Student: The target is an inhibitor I9 domain-containing protein from Nocardia, possibly just one domain of it: MQNDSTVFRVRFIPLIDKPSGEDESEFTSRLKSVGAMVIYGEYPDAVTIGATTQAADHIAELPFVRTVDVVIED

The starting nanobody is: DVQLVESGGGSVQAGGSLRLSCAASGKTFGIYTVGWFRQAPGKEREGVAAGQTFSGTFYYADSVKGRFTVSLDNAENTVYLQMNSLKPEDTALYYCAASSSLTRWILDPDFYAYWGQGTQVTVSS

The predicted pose of the binder on its target:
């Protein structure tokens, strides 16, 4: 079994208007669905999560997510 | 640091085939996205095909769907682009690119950090 969880930073597309409650709910739901855990931060600011690479890829599919980047601790 | 080296370019007649290779070396762990891009003279660089290294699923520009196929050899750190049914409009400098970022815009060159020098593909009528 290969289950390589690591730390990712989720960045969102910059807002033109105020934060979207629908996008926030969808983000929260996707995190739960893929088994990702928030370490710190909250939409619409960058969010640091613990996740497998496959989970992170599914988060990156969200239309309001700009990037999901691996975070390498010092 | 990741180094990418393309090969396999050349000249072919319309209807012909070519297979491009992109060999990756250096610190390749953490590279999650790979892609092929091309730039014809006087045009902007455009995405041809890209996908994630861990899934084996690739997405293609509409102009090449059904004609081009990407494959990976993770053991050799090599990405291939099989180009069939080539047309004169496929003439371009072809680049391999890689990224440690996951994004839904995988055909957008702005999301790629590492680039090869390119290999020329010329398709004559």
């Amino acid at each position: 079994m290969q289950n390589d969880s690591t730390v990712f930073r989720v960045r969102f597309i910059p807002l033109i208007d105020k934060p979207s409650g629908e996008d926030e709910s969808e983000f929260t739901s996707r995190l739960k669905s893929v088994g990702a855990m928030v370490i710190y931060g909250e939409y619409p600011d960058a969010v640091t999560i613990g996740a497998t690479t496959q989970a992170a890829d599914h988060i990156a599919e969200l239309p309001f997510v700009r990037t999901v980047d691996v975070v390498i601790e010092d | 640091d990741v180094q990418l080296v393309e090969s396999g370019g050349g000249s072919v007649q319309a209807g012909g085939s070519l297979r491009l290779s992109c060999a990756a070396s250096g610190k390749t762990f953490g590279i999650y996205t790979v892609g092929w891009f091309r730039q014809a003279p006087g045009k902007e660089r455009e995405g041809v095909a890209a996908g994630q290294t861990f899934s084996g699923t690739f997405y293609y520009a509409d102009s090449v769907k059904g004609r081009f196929t990407v494959s990976l050899d993770n053991a050799e750190n090599t990405v291939y682009l099989q180009m069939n049914s080539l047309k004169p409009e496929d003439t371009a400098l072809y680049y391999c690119a890689a990224s440690s970022s996951l994004t839904r815009w995988i055909l957008d060159p702005d999301f790629y950090a590492y680039w090869g020098q390119g290999t020329q593909v010329t398709v004559s009528s």

Tutor: All the structures and binding changes here are computational predictions, not observations.

Student: Numbering sequentially along each chain, the first mutant has Q52N in the binder's CDR2 and W105Y in CDR3. The start has no reliable pose to show what Gln52 and Trp105 touch. Does the pair improve complementarity?

Tutor: Yes, predicted binding improves, making this the incumbent. Asn52 hydrogen-bonds to target Asp57, while Tyr105 rests against target Ile13 and hydrogen-bonds to the backbone of Pro63. Either substitution, or both, could be responsible.

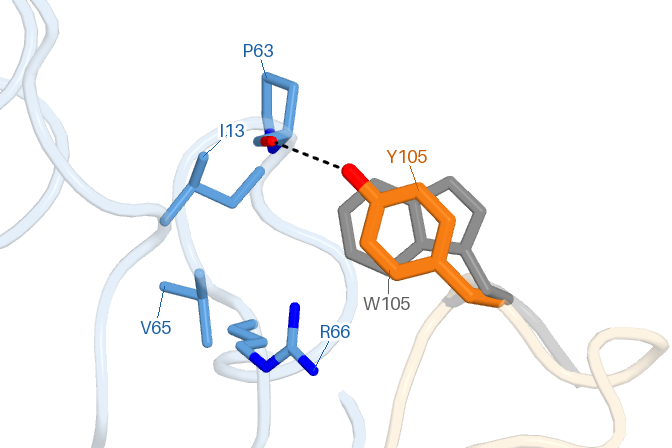
W105Y near target Ile13, Pro63, Val65 and Arg66, with the old side chain gray, the new one orange and the target blue. Dashes in these pictures mark polar contacts in a single prediction; the text counts only contacts that most of the models share.

Student: Binder Asn52 bonds to target Asp57, and Phe54 lies against the target's helix at Thr53 and Asp57. Would N52I with F54W leave binding unaffected?

Tutor: No, predicted binding drops, and no dependable pose emerges. Isoleucine cannot make that hydrogen bond, and tryptophan may be too bulky, but their effects are inseparable here.

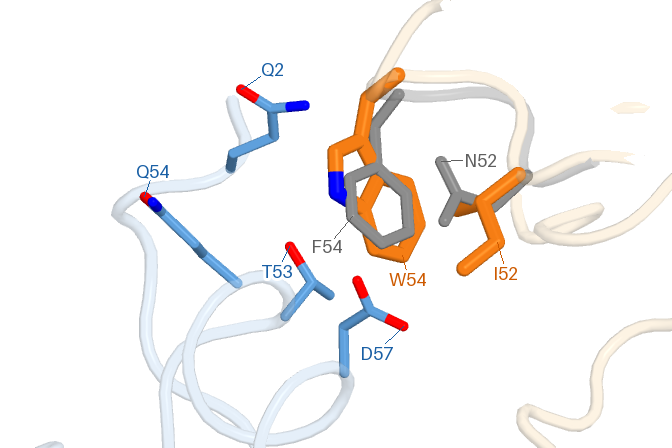
F54W and N52I near target Gln2, Thr53, Gln54 and Asp57.

Student: Ser101 in CDR3 hydrogen-bonds to target Asp69. Does the nanobody bind better with S101R?

Tutor: No, it is predicted to bind worse, and its placement becomes uncertain. Arginine complements aspartate in charge, but may be too long for a spot that serine fits.

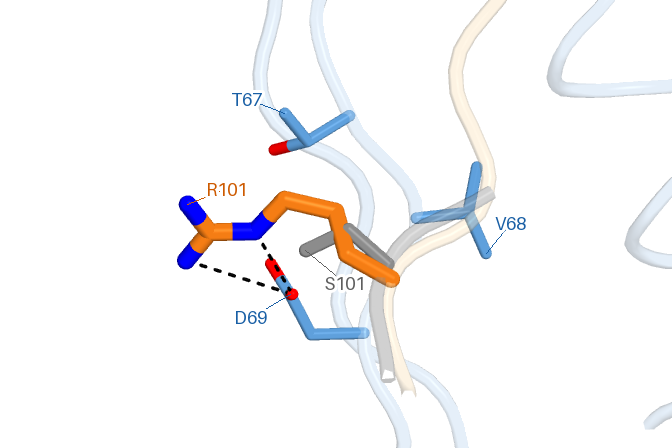
S101R near target Thr67, Val68 and Asp69.

Student: S101Y replaces that same serine, and R104S replaces a binder arginine resting on target Pro63. Do they do anything to binding?

Tutor: Yes, they weaken it in the model, leaving no trustworthy pose. Tyrosine may crowd the target's strand, or serine may leave Pro63 uncovered.

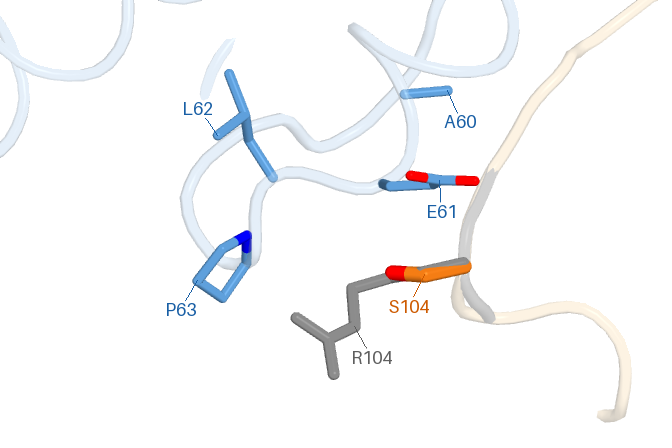
R104S near target Ala60, Glu61, Leu62 and Pro63.

Student: Phe111 in CDR3 leans on target Arg66 and Thr67. Which binds more strongly, F111I or the incumbent?

Tutor: The mutant is predicted to be far stronger and takes over. Ile111 only grazes Arg66, but binder Ser101 now meets target Thr67, and Tyr105 meets Arg66. Removing the ring probably lets the loop settle against the strand.

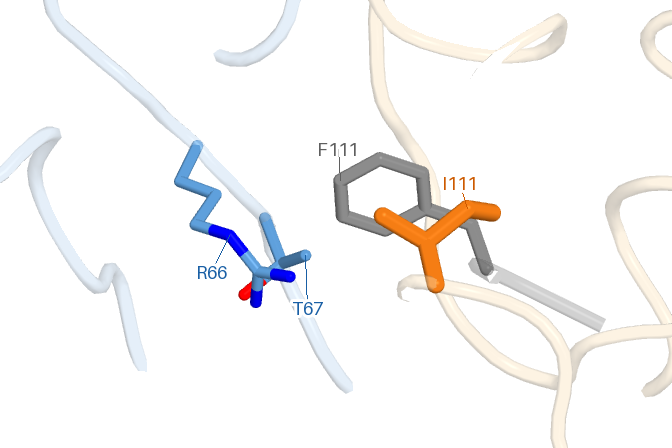
F111I near target Arg66 and Thr67.

Student: Binder Phe54 now covers target Thr53, Gln54 and Asp57, while Ser101 contacts Thr67 and bonds to Asp69. Does F54L with S101D improve the fit?

Tutor: No, predicted binding worsens sharply, with no reliable pose. Putting a negative charge beside target Asp69 is a plausible cause, though this pair alone cannot establish it.

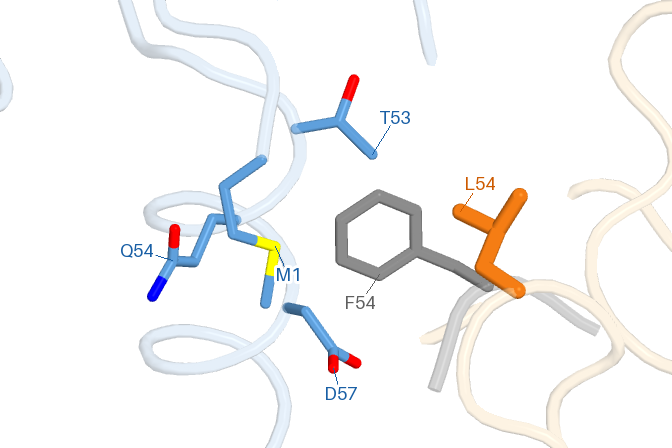
F54L, laid onto the earlier design's pose, near target Met1, Thr53, Gln54 and Asp57.

Student: Binder Leu102 sits against target Ala56 and Asp57 and bonds backbone to backbone with Val68. Tyr105 touches target Ile13 and Arg66 and bonds to Pro63's backbone. Would L102Y with Y105Q leave binding unchanged?

Tutor: No, the predicted drop is large, and the docking becomes uncertain. Tyrosine may overfill leucine's space, while glutamine gives up a broad aromatic face.

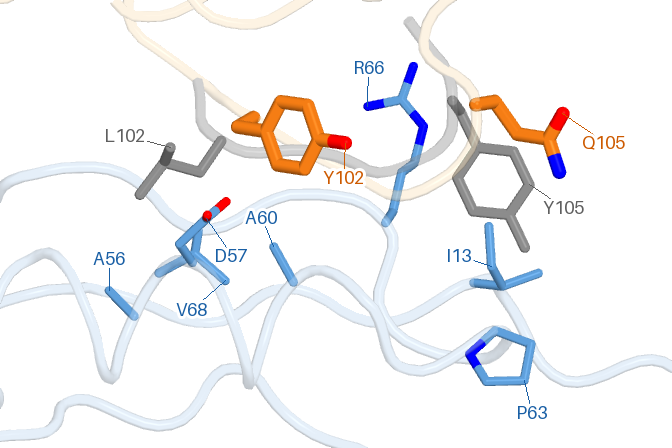
L102Y and Y105Q, laid onto the earlier design's pose, near target Ile13, Ala56, Asp57, Ala60, Pro63, Arg66 and Val68.

Student: Binder Ser55 just brushes target Asp57, and Ser99 has no lasting target contact. Is binding better with S55D and S99T?

Tutor: No, it is predicted to be worse. Asp55 lands near target Asp57, so repulsion is a likely reason. Thr99 stays off the target, though it could affect the loop indirectly.

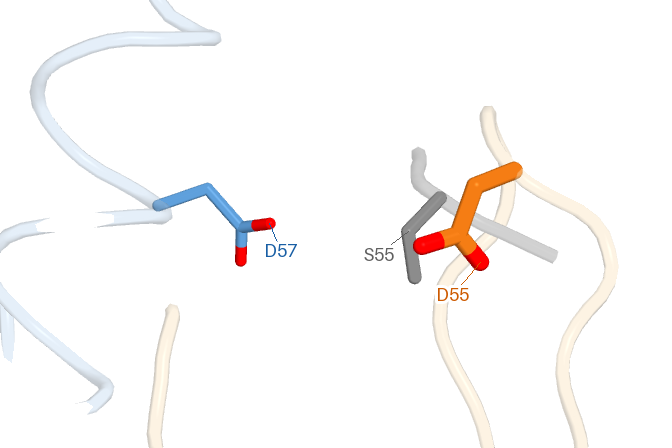
S55D near target Asp57.

Student: Neither Ile106 nor Tyr112 in CDR3 touches the target consistently. Do I106V and Y112M do anything at all?

Tutor: Yes, they strengthen predicted binding, and this mutant becomes the incumbent. Neither new residue makes steady contact, so the contacts don't explain the gain.

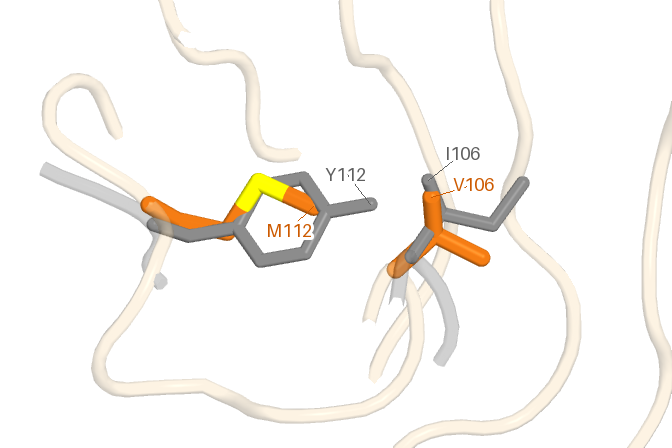
I106V and Y112M, with no target residue close enough to draw.

Student: N52Y replaces the binder's partner for Asp57, and Y105L the ring against target Ile13, Pro63 and Arg66. How does that rank against the incumbent?

Tutor: The incumbent is predicted to bind far more strongly, and the mutant cannot be placed reliably. Leucine lacks tyrosine's hydroxyl, and Tyr52 may be poorly shaped to bond with Asp57. Either could matter.

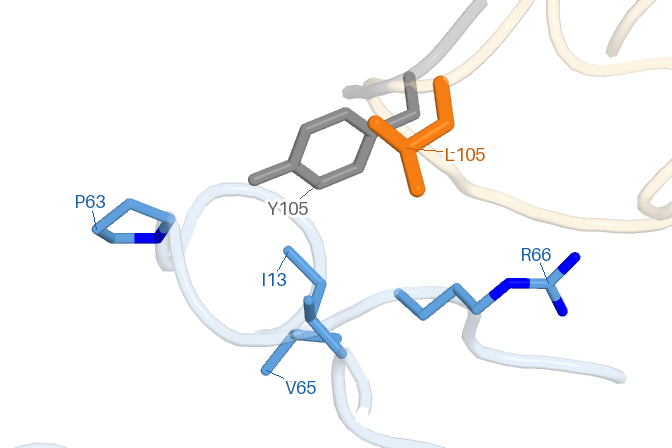
Y105L near target Ile13, Pro63, Val65 and Arg66.

Student: Binder Asn52 bonds to target Asp57, and Ile111 now rests on Arg66. Does N52R with I111L improve complementarity?

Tutor: No, predicted binding is essentially unchanged, so the incumbent stays. Arg52 forms salt bridges with target Asp57 and Glu61, while Leu111 skims Arg66 and Thr67. Binder Tyr32, Leu102 and Arg104 gain contacts, but Thr103 loses its packing on target Thr67, and Tyr105 and Asp108 lose their packing and salt bridge, respectively, with Arg66. Gains and losses seem to cancel.

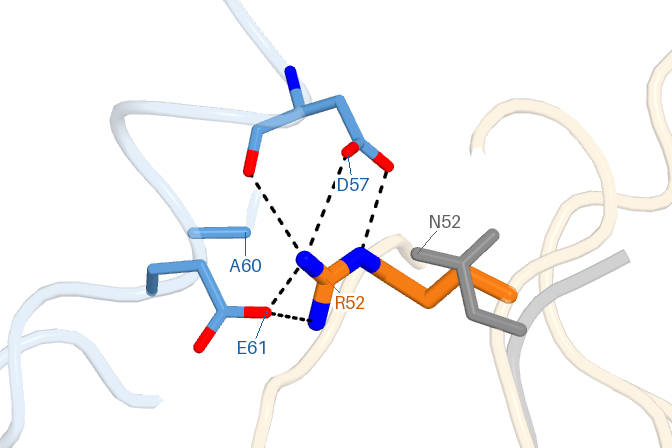
N52R near target Asp57, Ala60 and Glu61.

Student: Binder Ser100 lightly touches target Val68 and Asp69, and Tyr105 spans Ile13, Pro63 and Arg66. Would S100Q with Y105N leave binding unaffected?

Tutor: No, predicted binding falls steeply. Gln100 stays peripheral, while Asn105 only brushes target Ile13, Val65 and Arg66 and misses the Pro63 backbone bond. Binder Asp108 also loses its salt bridge to Arg66. Losing the ring looks the likelier cause, though it isn't isolated.

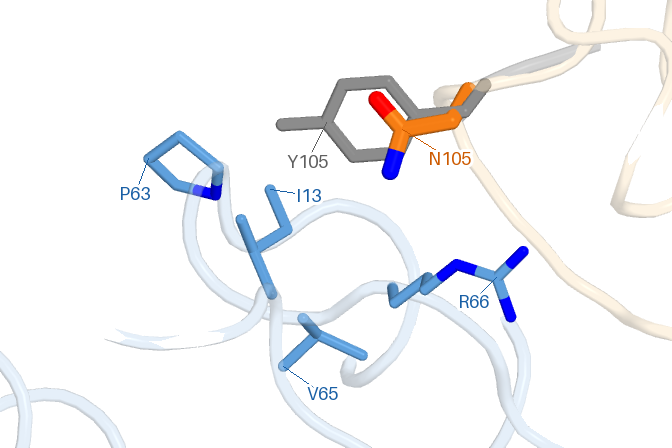
Y105N near target Ile13, Pro63, Val65 and Arg66.

Student: Binder Leu102 lies against target Ala56 and Asp57. Is binding better with L102K?

Tutor: No, the prediction is far worse. Lys102 keeps the backbone bond to Val68 and forms a salt bridge with Asp57. However, binder Asn52 loses its bond to Asp57, and Tyr32 and Phe54 come off target Thr53. Lysine may compete for the aspartate while bringing charge into a partly nonpolar site.

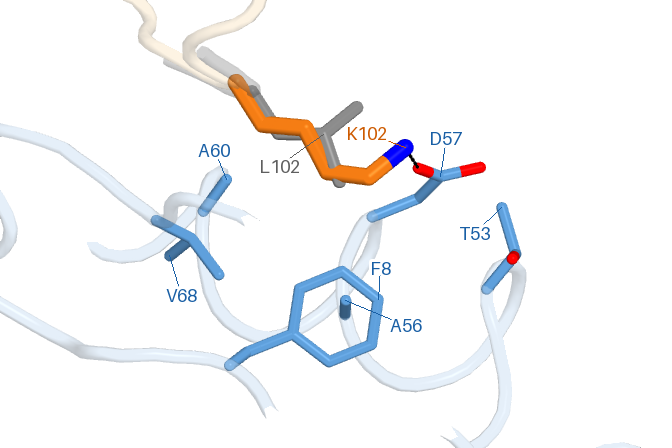
L102K near target Phe8, Thr53, Ala56, Asp57, Ala60 and Val68.

Student: Does F54L alone, replacing the binder's ring over target Thr53, Gln54 and Asp57, do anything?

Tutor: Not really, it is predicted to be neutral, and the incumbent stays. Leu54 keeps only the Asp57 contact, so the ring's wider reach seems dispensable. That points to S101D in the earlier pairing, although the background has since changed.

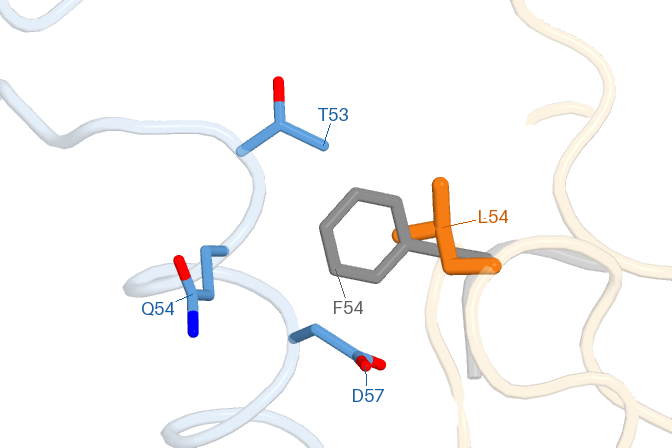
F54L near target Thr53, Gln54 and Asp57.

Student: F54S replaces that same ring, and L102F the binder leucine against Ala56 and Asp57. Which is stronger, mutant or incumbent?

Tutor: The incumbent, by a wide predicted margin. Ser54 hardly reaches target Asp57. Phe102 keeps leucine's contacts and adds target Phe8 and Thr53, but more contact need not mean better fit. Crowding there or lost packing at position 54 could explain the drop.

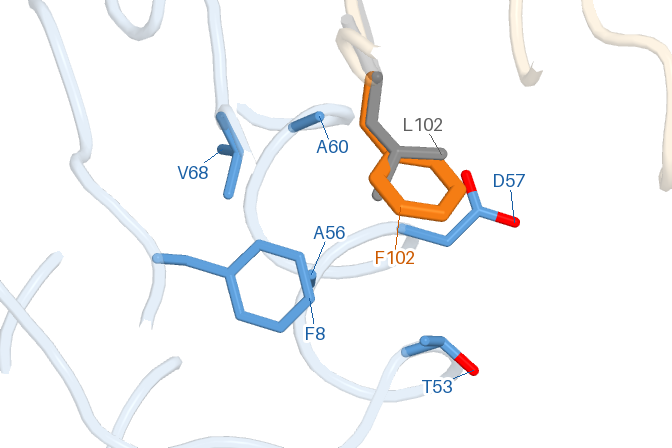
L102F near target Phe8, Thr53, Ala56, Asp57, Ala60 and Val68.

Student: Binder Leu102 touches Ala56 and Asp57, and Asp110 grazes target Arg66. Does L102I with D110T improve complementarity?

Tutor: No, predicted binding worsens. Ile102 keeps Ala56 and the Val68 backbone bond but trades Asp57 for Ala60. Thr110 hydrogen-bonds to Arg66, yet removes a negative charge near it. The altered branching or the lost charge may be responsible.

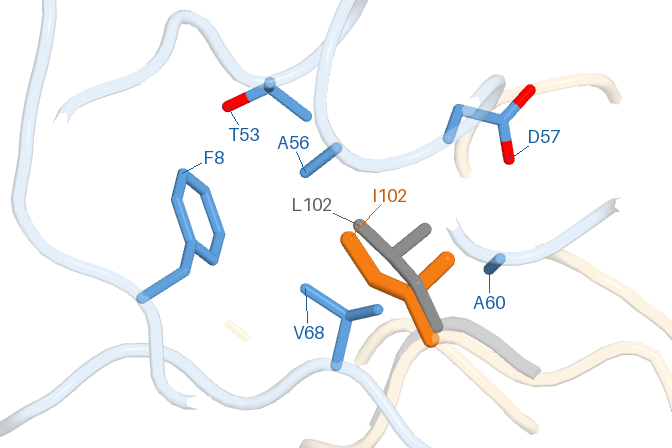
L102I near target Phe8, Thr53, Ala56, Asp57, Ala60 and Val68.

Student: Which design is best overall?

Tutor: The one carrying Q52N, W105Y, F111I, I106V and Y112M, with a confidently modelled interface and far better predicted binding than the start: DVQLVESGGGSVQAGGSLRLSCAASGKTFGIYTVGWFRQAPGKEREGVAAGNTFSGTFYYADSVKGRFTVSLDNAENTVYLQMNSLKPEDTALYYCAASSSLTRYVLDPDIMAYWGQGTQVTVSS

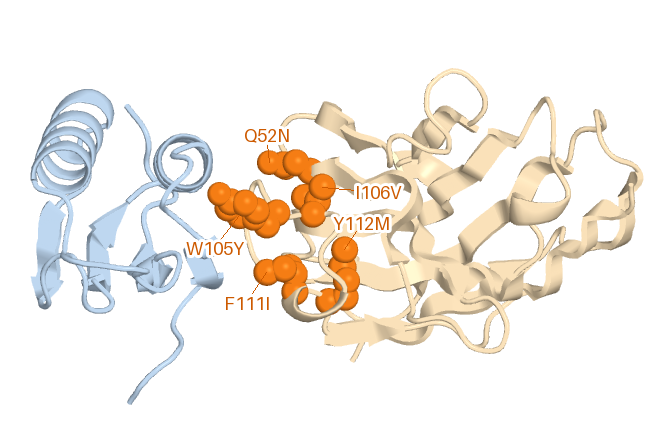
The whole final complex, with the target pale blue, the binder pale orange and side chains that differ from the start as orange spheres.

Student: So what does this target want from a binder?

Tutor: The predictions favor a CDR3 lying along the target's strand from Arg66 to Asp69. Binder Ser101 offers a small hydroxyl to Asp69, Leu102 fits against the helix, and Asp108 pairs with Arg66. Binder residues 102 to 105 hydrogen-bond to the target's backbone, with Tyr105 also laying its ring against Ile13 and Arg66. At position 111, isoleucine is favored over phenylalanine.

On the target's helix, binder Tyr32 covers Thr53, and Asp57 appears to want a hydrogen-bond donor at binder position 52: asparagine, or perhaps arginine. Position 54 accepts phenylalanine or leucine.

The predictions disfavor arginine at binder position 101 and lysine at 102, despite the nearby acids. With less certainty, because the substitutions came in pairs, they also argue against aspartate at 55 or 101, aromatic rings at 101 or 102, and giving up Tyr105.